Substitutions in a minibinder against a MarR family regulator

A tyrosine on a helix near the target's N terminus offers a binder both an aromatic face and a hydrogen-bonding hydroxyl, in a stretch rich in lysine and arginine. The target is a MarR family winged helix-turn-helix transcriptional regulator from Oscillospiraceae, and the binder is an 86-residue minibinder. All structures and binding outcomes here come from computed predictions, not measurements.

Target sequence: MADNRKKNILRYSKYIHLKIECEINTMLAGKGITAAQSHVLMYIMEHNGEPVFSTAIHHDLNISRATVSGLIKKLRAGGYLSYEGSDDDERHKKIIATEKAYTLQQDICDCLKKIETMAFRNFTDQELDEMERLQKKMIDNTI

Starting binder: NILEEEKQTLLNLIEINSAPHAKTKQLIDQNNEAVMEVEGTGGDPKVKKALEETVDVLEKIFITLLVILVNLFEKLFKVEDLIAQQ

The two are predicted to dock like this:
């Protein structure tokens, strides 16, 4: 039988990546949330306790100010974001994640944990150690 | 023989669908950049809205292609298992 092990390893890696991406995007679509909306929301939640303005989002995520404004508008309409503080200046309003946003964040984490648990079911500690070592070896060869 | 033909069909379908999946991602990025350019130059709001609606459609296409690719790989693995049992 021909030695296809290298090709299979690369095919399996591509499939695993696609499967993870598919599971997360399908879950988000079931909630009516695009990946772009989710990305902006997670960015805002990482800055909890600090003012988050559209200018920072547009710069750090490399998306237009209008696109940021539209995503925030959709996320506010969906109940994931709110404004805090006075309404003196729209450009200086603090954007705050709601309890619904933290529930979504938890749903994403739970989805990732389920995938991790399924993917490594029946692995021994020795198999995990060897797989990690071998993947690092592949990374080192490709840098 | 029939299983080997089905395997080759699935491999071809994976190849055919992989390029549009990658291209759709590229088009999403390009259209988001175009929205930024229209806004930065004070461009027509109707043009901006059309570009944003295009992104919405492309995102749905991207997820659909992603689901198709995953299903094709899973079917390929089942066919490969059946071949190995012969």

The starting binder, which is the first lead, engages through helix 2. Its L66, V70, F73 and F77 cover the target helix from Y12 to C22, including that tyrosine, Y15. Binder D56, E74 and E80 form salt bridges with target K74, K19 and R11, respectively.

Trial 1, L to W at position 66 in helix 2, is predicted to be deleterious. The leucine rests against target L18, E21 and C22. Tryptophan keeps these neighbors, reaches N25 and hydrogen bonds to the L18 backbone, so the contacts alone do not explain the decline. The larger ring may fit less comfortably.

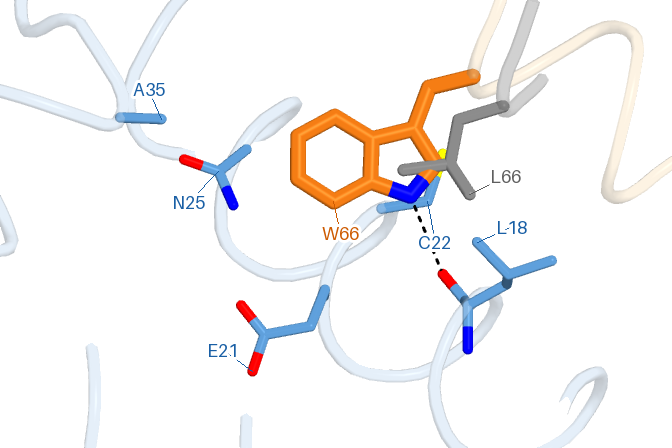
L to W at position 66, with the old side chain gray, the new one orange and target L18, E21, C22, N25 and A35 blue. Only one of the repeated predictions is pictured each time, with dashes for its possible hydrogen bonds; only those that persist from model to model count as bonds in the text.

Trial 2, E to Q at position 39 in helix 1, is predicted to be neutral. Neither residue touches the target consistently, suggesting that the charge matters little in this background. The current lead keeps E39.

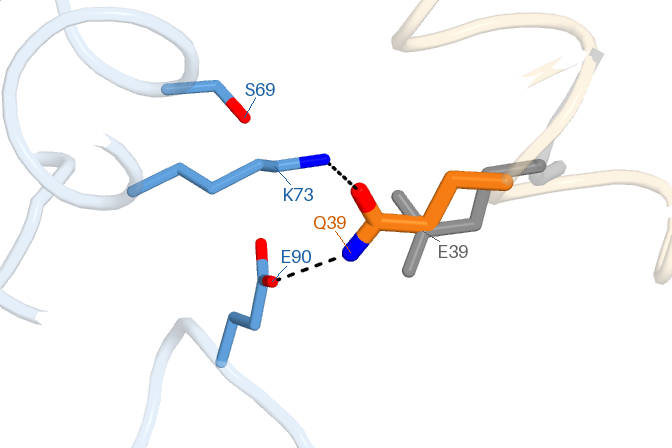
E to Q at position 39 near target S69, K73 and E90, with the old binder laid onto the new pose.

Trial 3 changes E to W at position 74 in helix 2, and the variant is predicted to bind far worse. The glutamate lies against target Y15, hydrogen bonds to it and pairs with K19. With tryptophan, the binder cannot be placed reliably. Exchanging a well-matched carboxylate for a bulky, uncharged ring is a plausible cause.

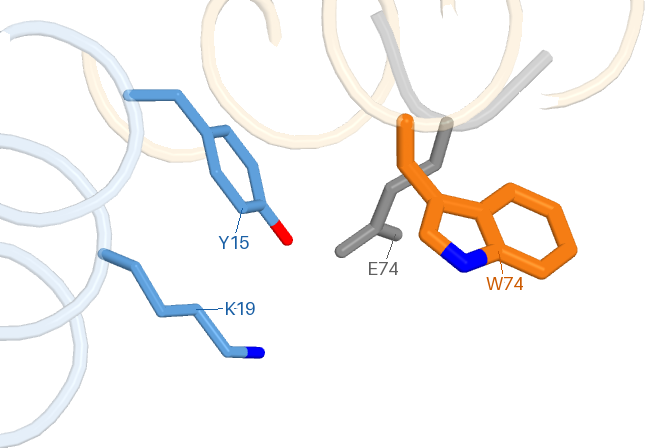
E to W at position 74, with target Y15 and K19.

Trial 4, M to H at position 36 in helix 1, is about level with the current lead by the score. Methionine has no lasting contact here, whereas histidine leans on target A66. The added contact brings no evident advantage, and M36 stays.

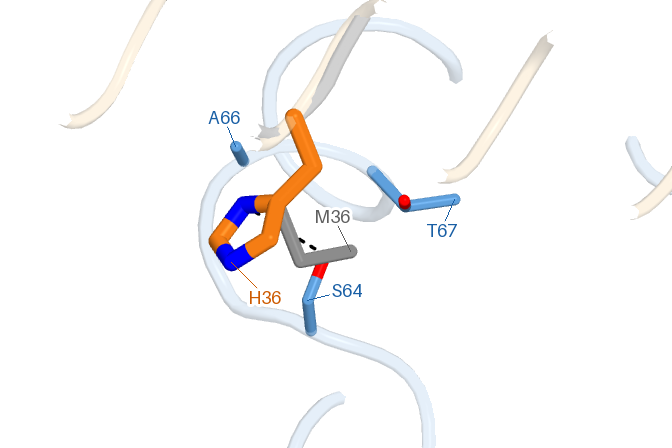
M to H at position 36 near target S64, A66 and T67, with the old binder laid onto the new pose.

Trial 5, E to Y at position 39, is predicted to be strongly deleterious. The glutamate has no stable target partner, yet the variant yields no trustworthy bound arrangement. Since glutamine is tolerated, aromatic bulk is a likelier cause than lost charge, though no contact confirms this.

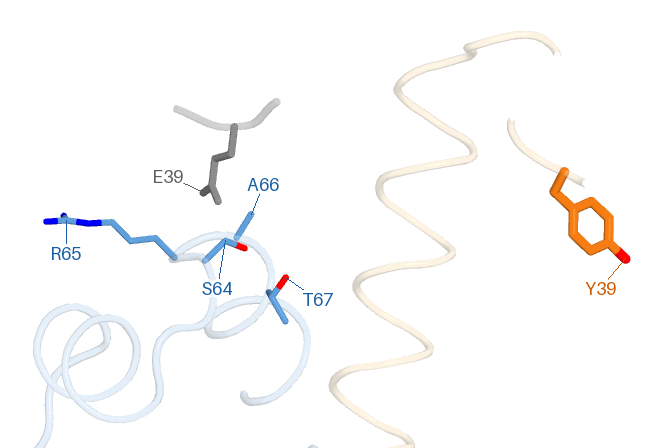
E to Y at position 39 near target S64, R65, A66 and T67, with the variant laid onto the earlier design's pose.

Trial 6, F to V at position 73 in helix 2, is inferior by the score. Phenylalanine spans target K14, Y15 and L18, while valine reaches only Y15. Both are hydrophobic, so this patch appears to need a side chain large enough to cover it.

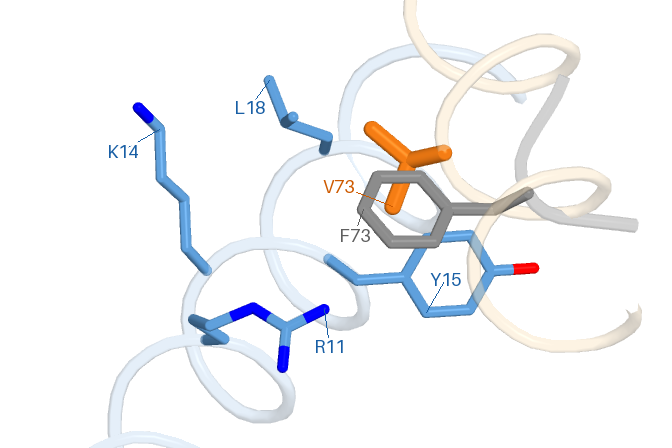
F to V at position 73, with target R11, K14, Y15 and L18.

Trial 7 changes E to K at position 80 in helix 2, and the variant is predicted to bind much worse. Glutamate forms a salt bridge with target R11, whereas the lysine variant has no dependable placement. Reversing the charge probably turns attraction into repulsion. The starting binder remains the current lead.

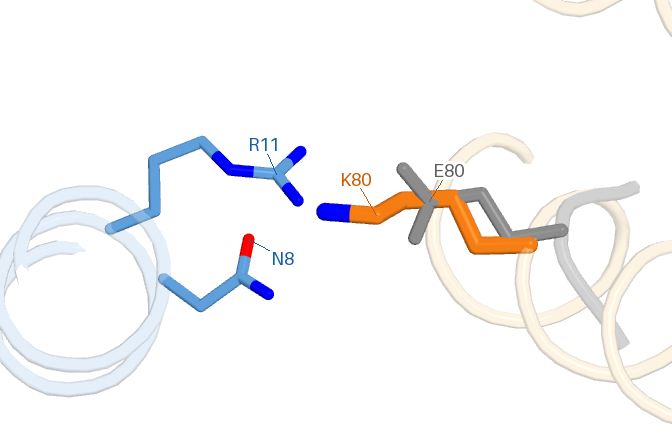
E to K at position 80 near target N8 and R11, with the variant laid onto the earlier design's pose.

Trial 8, V to R at position 35 in helix 1, is predicted to be beneficial. Valine makes no persistent contact, but arginine hydrogen bonds to target S69 and the backbone of A66. Elsewhere, binder S18 gains a hydrogen bond to target K14. Arginine's reach and hydrogen-bond donors seem to help helix 1 engage, and this variant becomes the current lead.

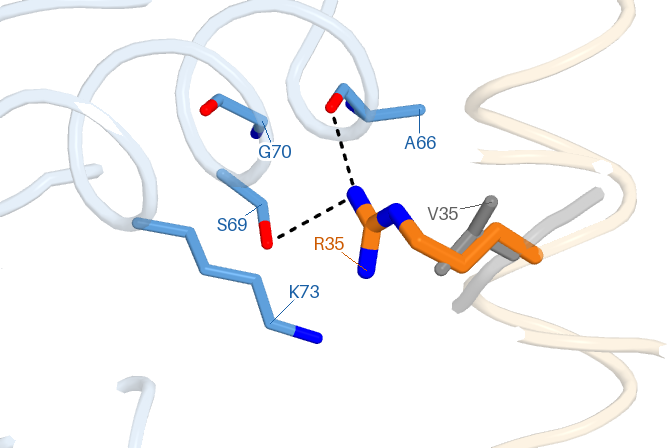
V to R at position 35 near target A66, S69, G70 and K73, with the old binder laid onto the new pose.

Trial 9, D to Y at position 29 in helix 1, is inferior by the score. In the current lead, aspartate hydrogen bonds to target T67, which tyrosine only grazes. Binder L66 picks up contact with target N25, apparently too little to replace that short polar link.

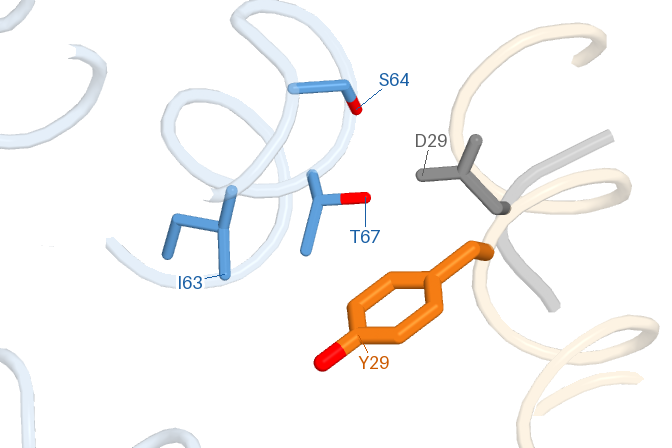
D to Y at position 29, with target I63, S64 and T67.

Trial 10, M to V at position 36, is predicted to be deleterious. Methionine now sits against target A66, and so does valine, leaving the loss unexplained by contacts. Valine's branching near the backbone may suit the helix less than methionine or histidine does, although the histidine result comes from a different lead.

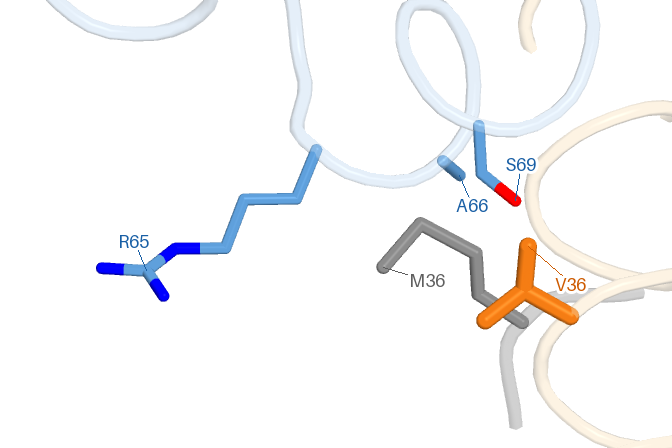
M to V at position 36, with target R65, A66 and S69.

Trial 11 changes F to Y at position 62 in helix 2, and the variant is predicted to bind better. Phenylalanine merely brushes target E21, while tyrosine settles against it and forms a hydrogen bond, which points to the added hydroxyl. Binder R35 also gains contact with target K73, and binder I63 leaves target N25. Y62 joins R35 in the current lead.

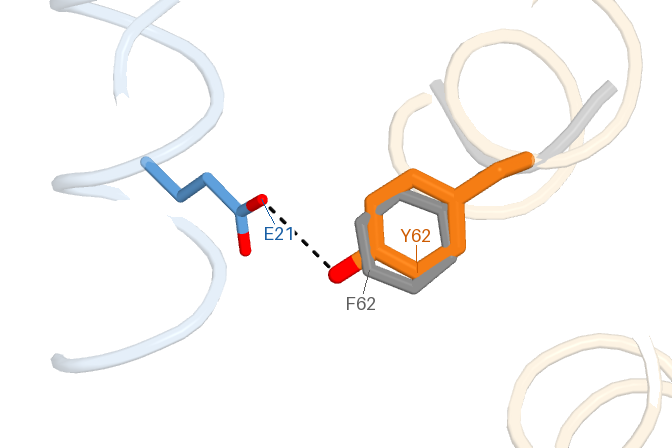
F to Y at position 62, with target E21.

Trial 12, E to A at position 52 in helix 2, is far inferior by the score. Glutamate lies along target K73 and forms a salt bridge with it, while alanine has no regular partner. Binder D29 and R35 also lose their hydrogen bonds to target T67 and S69, and binder N32 parts from target A66. The salt bridge may therefore help hold helix 1 in position too.

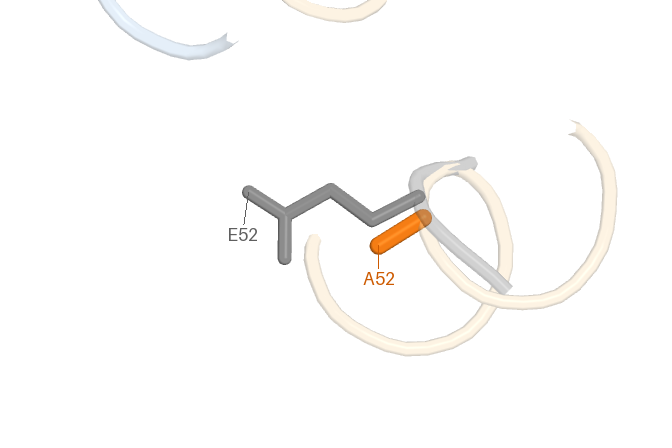
E to A at position 52, with the old binder laid onto the new pose and no target residue close enough to draw.

Trial 13, D to W at position 56 in helix 2, is predicted to be deleterious. The salt bridge to target K74 gives way to a glancing touch. A large neutral ring seems a poor replacement for a negative charge beside this lysine.

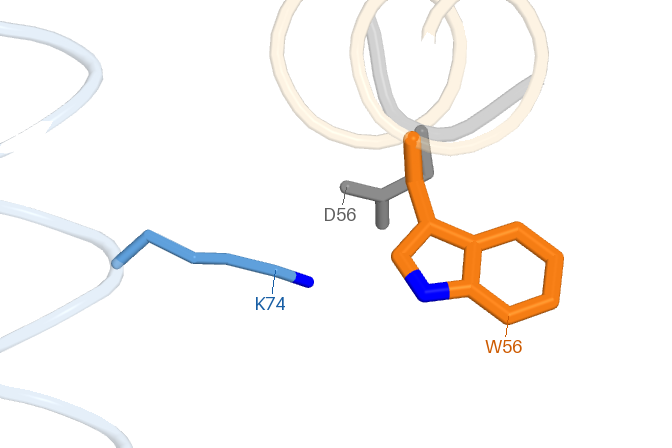
D to W at position 56, with target K74.

Trial 14 changes Y to A at position 62, and the variant is predicted to bind far worse. Alanine loses both the hydrogen bond and the packing with target E21. Binder R35 loses its bond to target S69, and neither it nor binder E52 still packs against target K73. Binder V67 and V70 gain contact with target C22, suggesting a shifted fit that does not compensate.

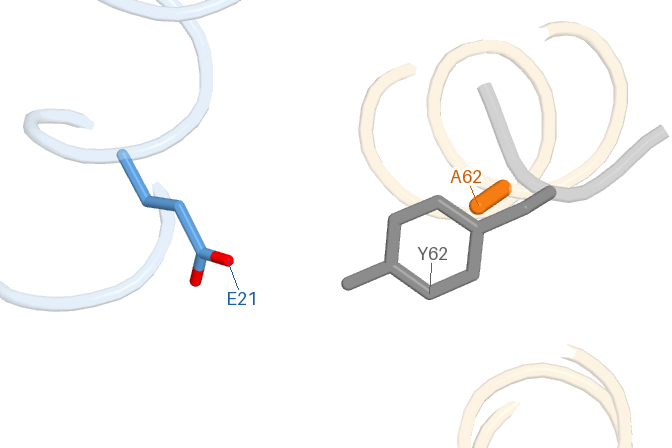
Y to A at position 62, with target E21.

Trial 15, Y to L at position 62, is predicted to be strongly deleterious. Leucine also fails to engage target E21. Binder R35 again loses its links to target S69 and K73, and binder M36 leaves S69, while binder N32, E59 and V70 meet target T67, T34 and C22, respectively. Across the residues tried here, the likely requirement is a ring long enough to present a hydroxyl to target E21.

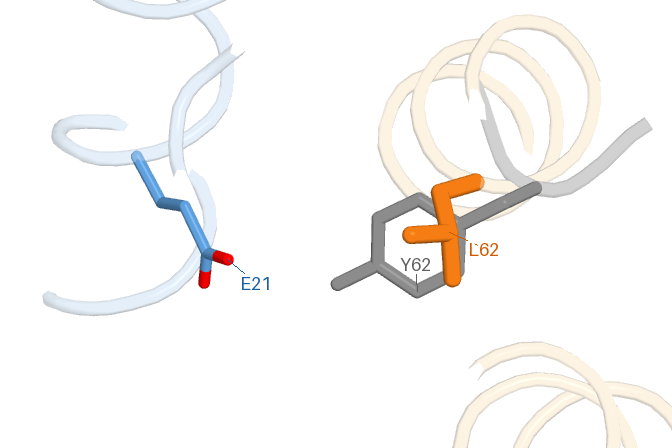
Y to L at position 62, with target E21.

Trial 16, P to A at position 20 in helix 1, is superior by the score. Neither residue holds a contact with the target, so the effect is presumably indirect. Proline lacks the backbone NH used in helical hydrogen bonds, and alanine may allow a more regular helix. A20 is carried into the current lead.

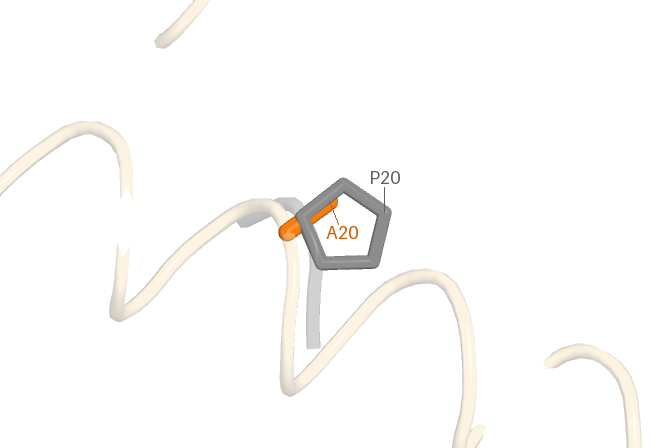
P to A at position 20, with no target residue close enough to draw.

The best design overall combines V to R at position 35, F to Y at position 62 and P to A at position 20. It is predicted to bind far better than the start, with a confidently modelled interface.

Final binder: NILEEEKQTLLNLIEINSAAHAKTKQLIDQNNEARMEVEGTGGDPKVKKALEETVDVLEKIYITLLVILVNLFEKLFKVEDLIAQQ

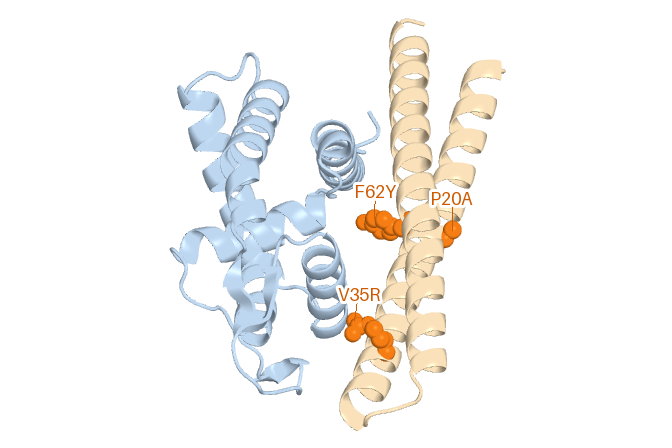
The whole final complex, with the target pale blue, the binder pale orange and side chains that differ from the start as orange spheres.

Against this target, the predictions favor a hydrophobic stripe on helix 2, where binder L66, L69, V70, F73 and F77 cover the surface around target Y15 and L18. Position 73 prefers a large ring to valine, position 66 prefers leucine to tryptophan, and position 62 prefers tyrosine, which hydrogen bonds to target E21. Acidic side chains meet the surrounding positive charges: binder E52 pairs with target K73, D56 and E59 with K74, E74 with K19, and E80 with R11.

On helix 1, the predictions favor a long hydrogen-bond donor at position 35 for target S69, a short acceptor at 29 for target S64 and T67, methionine over valine at 36, and a helix-forming alanine over proline at 20. They disfavor removing or reversing the charges at binder positions 52, 56, 74 and 80, placing tyrosine at 29 or 39, and trading the rings at 62 or 73 for smaller aliphatic side chains.